# Side-chain substitutions in a minibinder for a PA14 domain

The target was a PA14 domain-containing protein from Rhodobacterales.

Target sequence: MKPIWIVALAGAVSMAAVTAEARALKLKPAKTQPEAVTEGLSVEYAFPDDVKSLRDAYVALGVGAEQGTPLAGMDYLSSEAAPGALTSGQETKVAARITGYLRFDAPGTYRMETYSNDGLELTIGGREIAKVDEKRGCDPIGEVELRVPEAGWYEVEALYWQRKGGSCLILEWAAEGGELEVVPASAFGH

Starting binder sequence: MTEEEKRKERLKKLKSKLKIFLKYAESFLKVLESGELTKESIDFFLEKAREFLEFVEKIKKEEQ

Folding the sequences together gives this model.
Amino acid sequence: MKPIWIVALAGAVSMAAVTAEARALKLKPAKTQPEAVTEGLSVEYAFPDDVKSLRDAYVALGVGAEQGTPLAGMDYLSSEAAPGALTSGQETKVAARITGYLRFDAPGTYRMETYSNDGLELTIGGREIAKVDEKRGCDPIGEVELRVPEAGWYEVEALYWQRKGGSCLILEWAAEGGELEVVPASAFGH
Amino acid sequence: MTEEEKRKERLKKLKSKLKIFLKYAESFLKVLESGELTKESIDFFLEKAREFLEFVEKIKKEEQ
Repeated sequence: MKPIWIVALAGAVSMAAVTAEARALKLKPAKTQPEAVTEGLSVEYAFPDDVKSLRDAYVALGVGAEQGTPLAGMDYLSSEAAPGALTSGQETKVAARITGYLRFDAPGTYRMETYSNDGLELTIGGREIAKVDEKRGCDPIGEVELRVPEAGWYEVEALYWQRKGGSCLILEWAAEGGELEVVPASAFGH
Repeated sequence: MTEEEKRKERLKKLKSKLKIFLKYAESFLKVLESGELTKESIDFFLEKAREFLEFVEKIKKEEQ
């Protein structure tokens, strides 16, 4: 004779699993898979008199963008010894447009966390991974769950701005069941 | 979101922010080990410590 609550518990678990799966962001592989990539990400910079929003960054980059030294990935945390935002060499009032690809070596469910100081809009595989548009410290934006349908390259697009007070851009991932770790530079391409 | 889901999210955010603060602390430790302590390096670390404490206070308020 089975207790009534065993059935209820089984039902709750089933609903939770369905809800979690339905919330995962399904990424789209790049339509044209790159063959001869250089490790890292392309970046363009603008250095406006001030920048306080993604719109300000977008406008500044539209007026005059400069090709920057490619990023080695998304693992930047400014310090007193290295005060510049990303690869720009400039400590304050930096706008960046970042493009390239991220490689997933296997299909599956992944978790991803993004840190940005200051604002960021990040798209991977056609999905918004993170969006924050305010002055802030190097804070987590919010963990998202991803569904990666196939191994291969996924397009990366980001708009970033930093006003003052140090800077960061860090992307972490984990395969299902794993711990979040910084995405290695070798997983990016441009 | 349920209250339990909100609590799990707060725990994840705090863990993530603490990991960042530990990176700042490690950087400051390297300054100390080099023997090259300056007002600027102290002020930078203090600013990051204040940002961390403010984040923790925000999480503390949300635990209600």

All structures and effects described here were computed by structure prediction, and none was measured in a laboratory.

## 1. K39→P and E47→R

Together, K39→P and E47→R in the binder's second helix were predicted to be severely damaging relative to the starting design, which served as the reference (the best design so far). K39 had made no lasting contact, and E47 had only grazed target G165. The mutant could not be placed reliably on the target, so its new contacts were unknown. Proline lacks a backbone amide hydrogen and may have disturbed the helix, but the charge reversal at position 47 could also have been responsible.

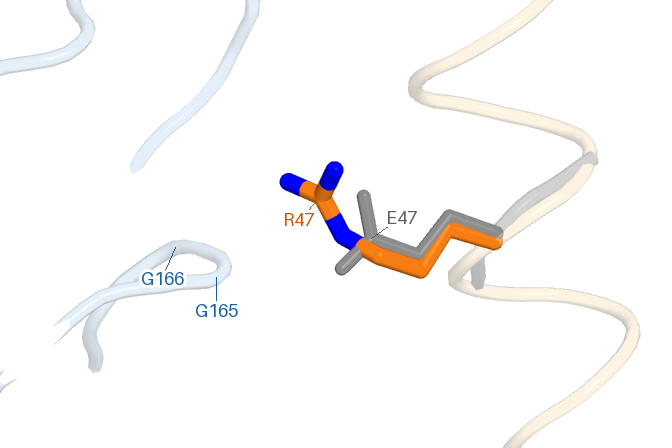
Binder E47→R is overlaid on the reference pose near target G165 and G166, with the old side chain gray, the new one orange and target residues blue. Each close-up shows one of several predicted models, with close polar atoms joined by dashes; the discussion ignores those that don't recur across predictions.

## 2. Y24→M and E26→D

The first-helix pair Y24→M and E26→D was predicted to weaken binding. Y24 had rested against target L77, whereas E26 had no regular partner. No dependable binding arrangement emerged for the mutant. Flexible methionine may have covered the leucine less well than a flat aromatic ring, and aspartate is a poorer helix former than glutamate. The two effects could not be separated, and neither substitution was kept.

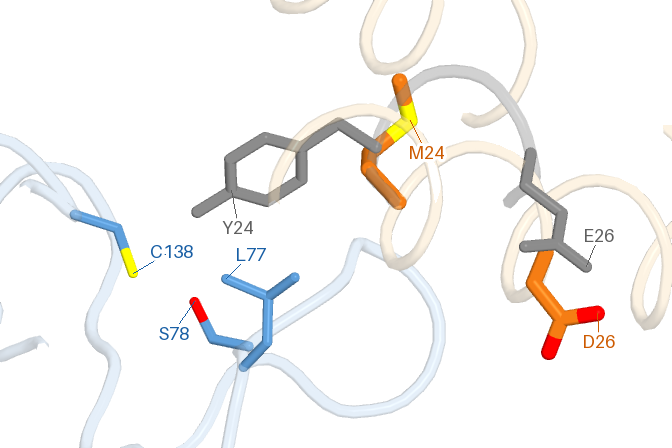
Binder Y24→M and E26→D are shown with target L77, S78 and C138.

## 3. L32→I and E47→R

Combining L32→I in the first helix with E47→R in the second was predicted to impair binding greatly. L32 had not engaged the target, E47 had lain at the edge of target G165, and the mutant's placement was uncertain. E47→R had now appeared in two strongly disfavored mutants, which cast suspicion on arginine there. It was never tested alone, however, and the β-branched isoleucine might have upset the binder's own packing. The reference was unchanged.

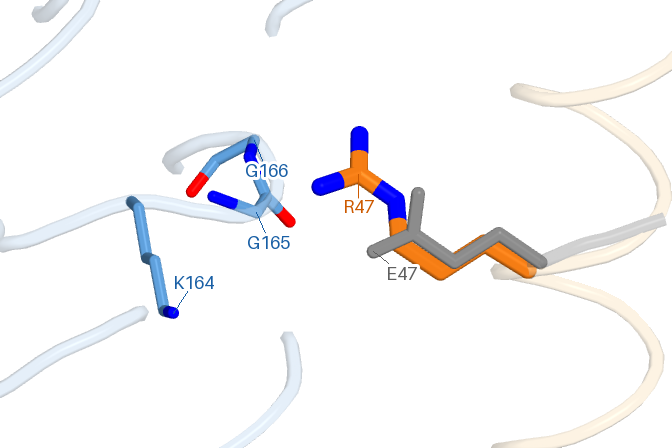
Binder E47→R is overlaid on the reference pose beside target K164, G165 and G166.

## 4. K15→H and S41→D

A mutant carrying K15→H in the first helix and S41→D in the second was predicted to destabilize the complex severely. Binder K15 had formed a salt bridge with target E179, and S41 had lain against target E80. The model found no convincing pose for the mutant. Histidine is shorter than lysine and mostly neutral, while aspartate would put a negative charge beside E80. Either could have made the binder a poorer match for this acidic surface, and both were dropped.

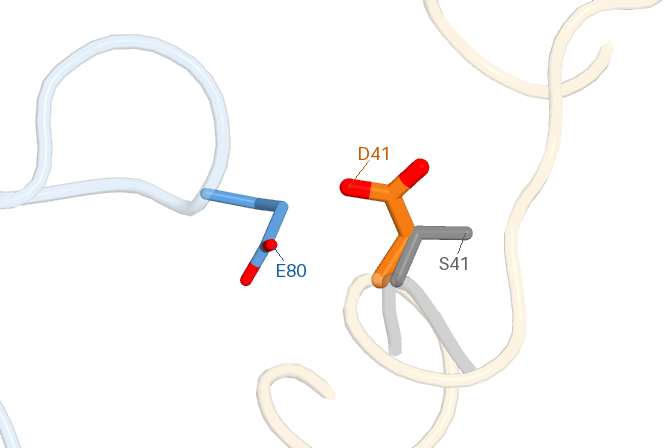
Binder S41→D is overlaid on the reference pose next to target E80.

## 5. S16→G

The single substitution S16→G, in the first helix, was predicted to strengthen binding. Serine had hydrogen-bonded to target Y115 and pressed against both Y115 and P140; glycine only brushed them. Since glycine gave up a hydrogen bond and usually destabilizes helices, the contacts alone did not explain the gain. Possibly even a serine crowded this spot, and its removal let the helix settle more comfortably. This mutant became the reference.

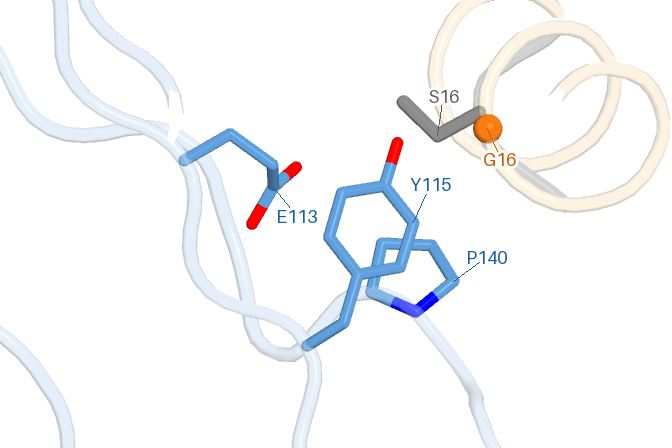
Binder S16→G is shown with target E113, Y115 and P140.

## 6. K19→T and F44→Y

With K19→T in the first helix and F44→Y in the second, binding was predicted to weaken sharply. K19 had made a salt bridge to target E172, and F44 had leaned on target S79. The mutant had no trustworthy docked structure. Threonine could not supply lysine's charge or reach, and the hydroxyl of tyrosine may have been hard to accommodate beside the S79 loop. With the cause unresolved, the reference was retained.

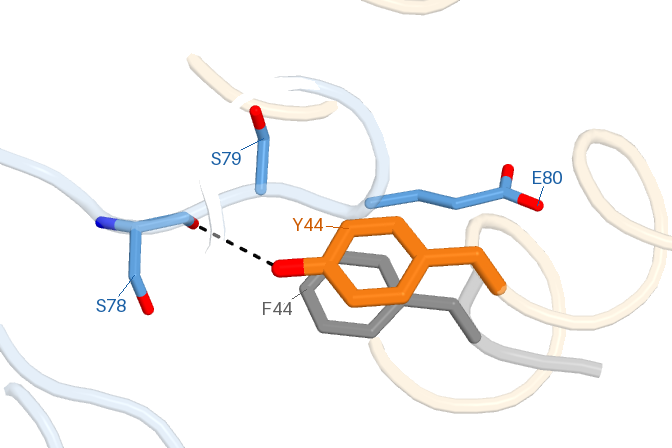
Binder F44→Y is shown beside target S78, S79 and E80.

## 7. I20→K

On its own, I20→K in the first helix was predicted to be highly damaging. Isoleucine had nestled against target Y115 and C138, and with lysine in its place the model no longer settled on a binding mode. The likely reason was that a long, charged side chain could not replace a compact hydrophobic one on this largely nonpolar patch. Although the target carried many acidic residues nearby, a positive charge was evidently not suitable everywhere. I20 was kept.

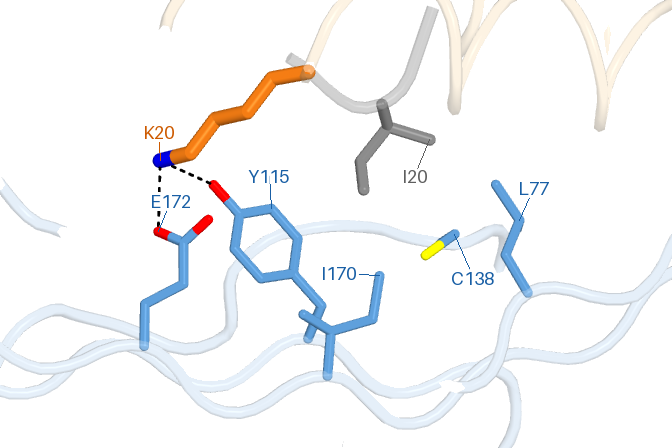
Binder I20→K is shown among target L77, Y115, C138, I170 and E172.

## 8. K17→P and E40→S

The substitutions K17→P in the first helix and E40→S in the second were predicted to be tolerated. K17 had formed a salt bridge with target D139, whereas proline sat against target P140. Position 40 only skimmed target E80 before and after. Elsewhere, binder S41 gained a hydrogen bond to E80 and binder F55 met P140, while the bridge from binder K19 to target E172 disappeared. Gains and losses may have balanced, suggesting that neither salt bridge was indispensable. With no net advantage, the mutant was not carried forward.

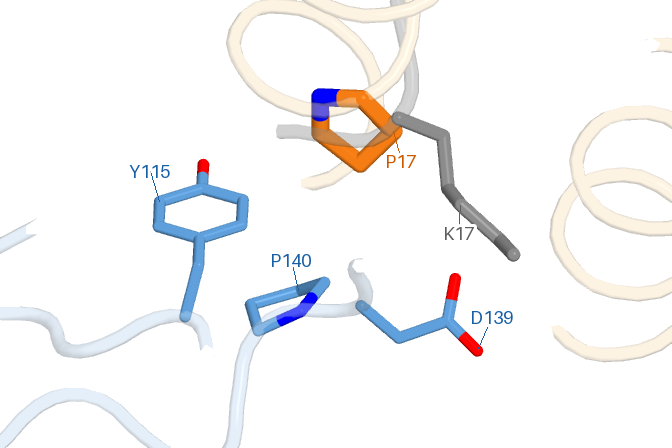
Binder K17→P is shown with target Y115, D139 and P140.

## 9. E62→L

Near the end of the second helix, E62→L was predicted to leave binding essentially unchanged. Neither glutamate nor leucine made a persistent contact with the target. A hydrophobic side chain generally helps binding when it has a surface to bury itself against, and the target offered none here. The reference kept E62.

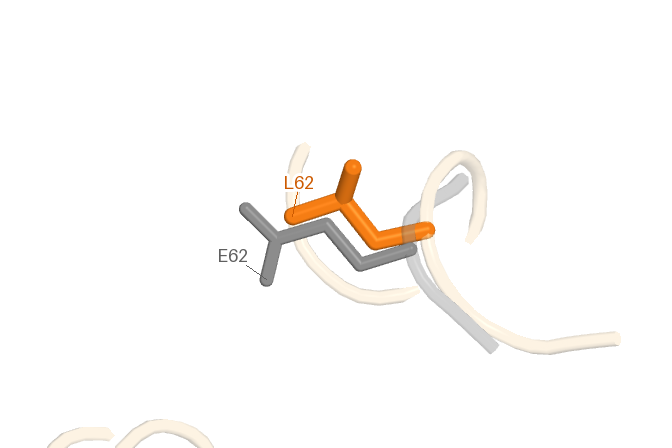
Binder E62→L is shown with no target residue close enough to be drawn.

## 10. K13→Y and F45→Y

Introducing K13→Y in the first helix and F45→Y in the second was predicted to be advantageous. K13 had scarcely reached target P140, but Y13 lay against both D139 and P140, and the binder's position shifted. Residue 45 stayed out of steady contact in either form. Aromatic rings stack well on proline, so Y13 offered a plausible explanation, although an indirect contribution from Y45 could not be excluded. Both substitutions joined G16 in the new reference.

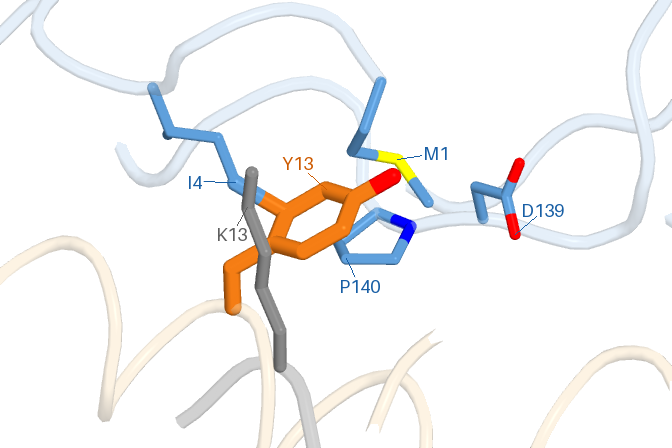
Binder K13→Y is shown with target D139 and P140, as well as the target's M1 and I4.

## 11. S27→L

S27→L, in the first helix, was predicted to destabilize the complex markedly. Like serine, leucine made only glancing contact with target S79. The binder moved, however, and lost the salt bridge from its K12 to target E143 and the hydrogen bond from its K19 to the backbone of target L180. A branched, nonpolar side chain may have been ill suited to the polar loop around S79, with consequences felt far along the helix. The substitution was discarded.

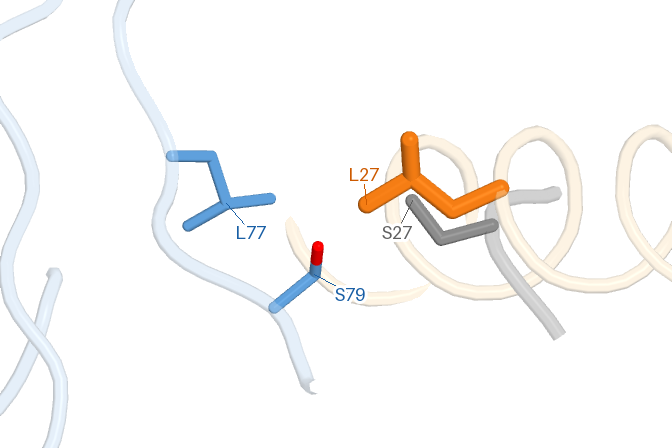
Binder S27→L is shown near target L77 and S79.

## 12. I20→F and F55→M

Pairing I20→F in the first helix with F55→M in the second was predicted to impair binding severely. I20 had been seated on target Y115 and C138, while F55 had no consistent target contact in this reference. The mutant's position on the target could not be established. Phenylalanine preserved hydrophobicity but may have been too bulky for the site, and methionine at 55 might have altered packing between the helices. The reference stood.

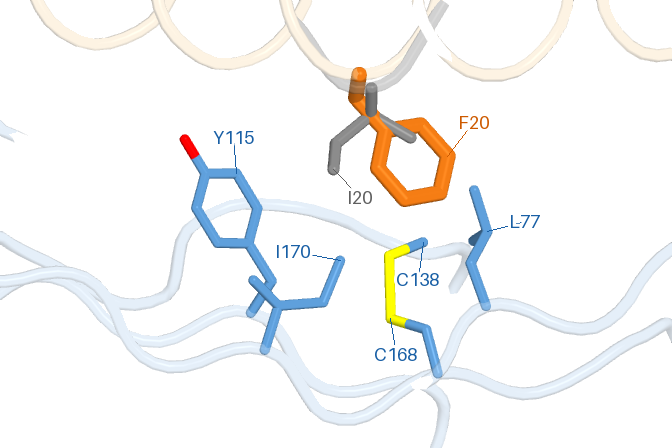
Binder I20→F is overlaid on the reference pose among target L77, Y115, C138, C168 and I170.

## 13. K8→D

The charge reversal K8→D, early in the first helix, was predicted to be tolerated. Neither residue held a stable contact with the target, although the binder sat somewhat differently in the mutant. Charge at this position apparently mattered little, presumably because it lay outside the main interface. K8 remained in the reference.

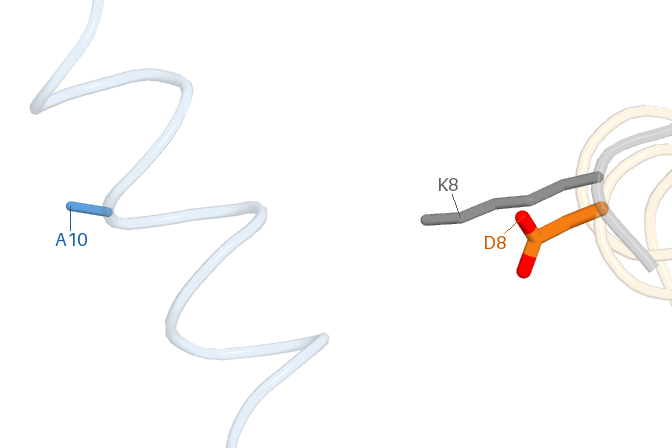
Binder K8→D is shown with target A10.

## 14. M1→D and E40→Y

A large loss of binding was predicted for M1→D at the binder's N-terminus together with E40→Y in the second helix. Binder M1 had lightly touched target W5, and aspartate lost that contact. Tyrosine, like glutamate, was only marginally in contact with target E80. The binder repositioned, and its S41 gained a hydrogen bond to E80. These small changes did not account for so large an effect, but they showed that an added hydrogen bond need not signal a better design. Neither substitution was retained.

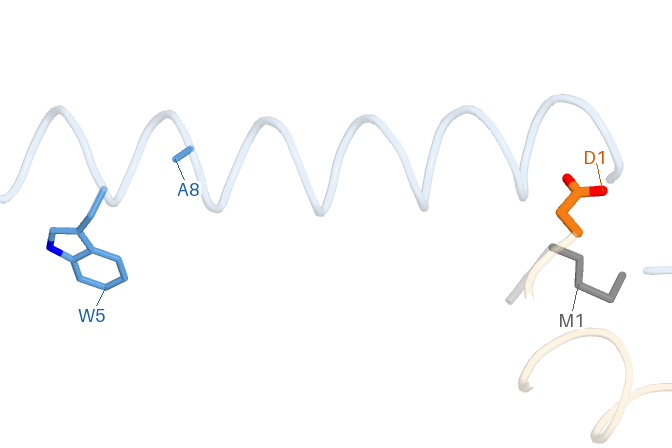
Binder M1→D is shown near target W5 and A8.

## 15. K23→R and S27→Q

K23→R and S27→Q, a turn apart on the first helix, were predicted to improve binding. K23 had lain against target L77 and I170; arginine kept the L77 contact and formed a salt bridge with target D75. Whereas S27 had just grazed target S79, glutamine rested on it and hydrogen-bonded to the backbone of target L77 and S78. The binder's pose also adjusted.

Arginine's broad guanidinium group pairs well with a carboxylate, and glutamine's amide can satisfy exposed backbone groups. Position 27 thus seemed to reward reach combined with polarity, which neither serine nor leucine provided. The credit could not be divided, and both substitutions entered the reference.

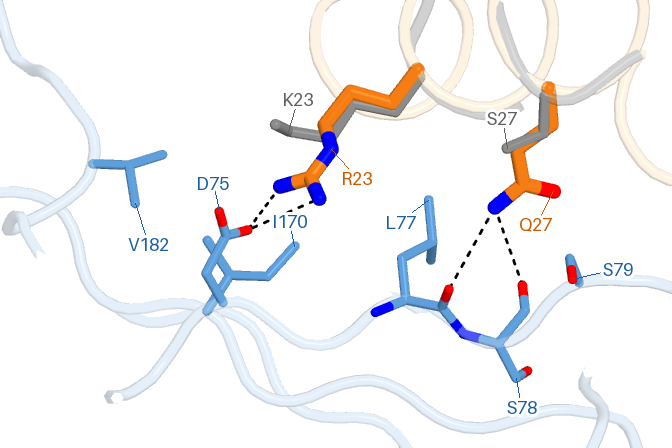
Binder K23→R and S27→Q are shown with target D75, L77, S78, S79, I170 and V182.

## 16. I20→L and R23→T

The first-helix combination I20→L and R23→T was predicted to be very damaging. I20 had contacted target Y115 and C138, and R23 had bridged to D75 while lying along L77. No credible pose was obtained for the mutant. Threonine was too short and lacked the charge to replace arginine, and leucine's different branching may have spoiled the fit at position 20. Because the two came together, leucine itself was not shown to be harmful. The reference was kept.

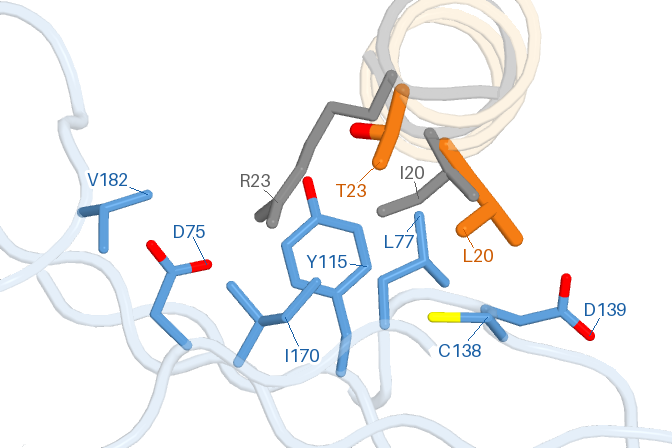
Binder I20→L and R23→T are overlaid on the reference pose near target D75, L77, Y115, C138 and I170.

## The best design and the target's preferences

The best design was mutant 15, which carried K13→Y, S16→G, K23→R, S27→Q and F45→Y. It was predicted to bind far better than the starting design, and its interface was modelled with confidence.

Final binder sequence: MTEEEKRKERLKYLKGKLKIFLRYAEQFLKVLESGELTKESIDFYLEKAREFLEFVEKIKKEEQ

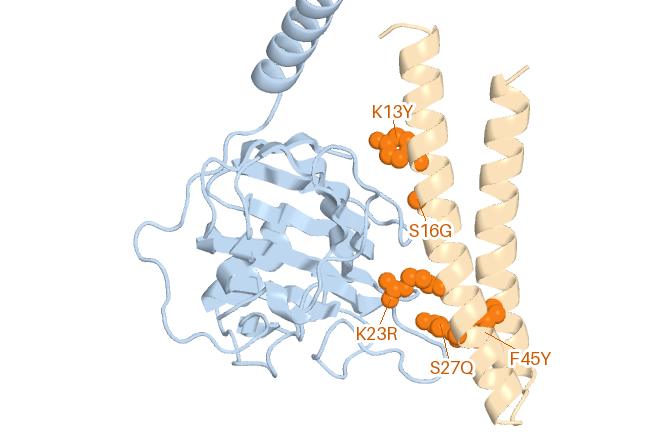
The final complex is shown with the target pale blue, the binder pale orange and the side chains that differ from the start as orange spheres.

The predictions favored an interface carried mainly by the binder's first helix. At its center, they favored compact, hydrophobic I20 against target Y115 and C138, with glycine rather than serine at 16. Aromatic side chains flanked this core: Y13 on target P140, Y24 on L77 and, from the second helix, F44 on S79 and E80.

Around these contacts, the predictions favored long, basic side chains facing the target's acids: binder K12 with E143, K17 with D139, K19 with E172 and R23 with D75. The K17 and K19 bridges appeared expendable when other contacts compensated. At position 27, polar glutamine suited the backbone of target L77 and S78.

The clearest things to avoid were lysine at 20 and leucine at 27, each predicted to be very damaging alone. Paired substitutions also cautioned, less conclusively, against other replacements of I20, shortening R23, an acid at 41 beside target E80, and arginine at 47. Positions 8 and 62, away from the interface, accepted very different side chains with no predicted benefit.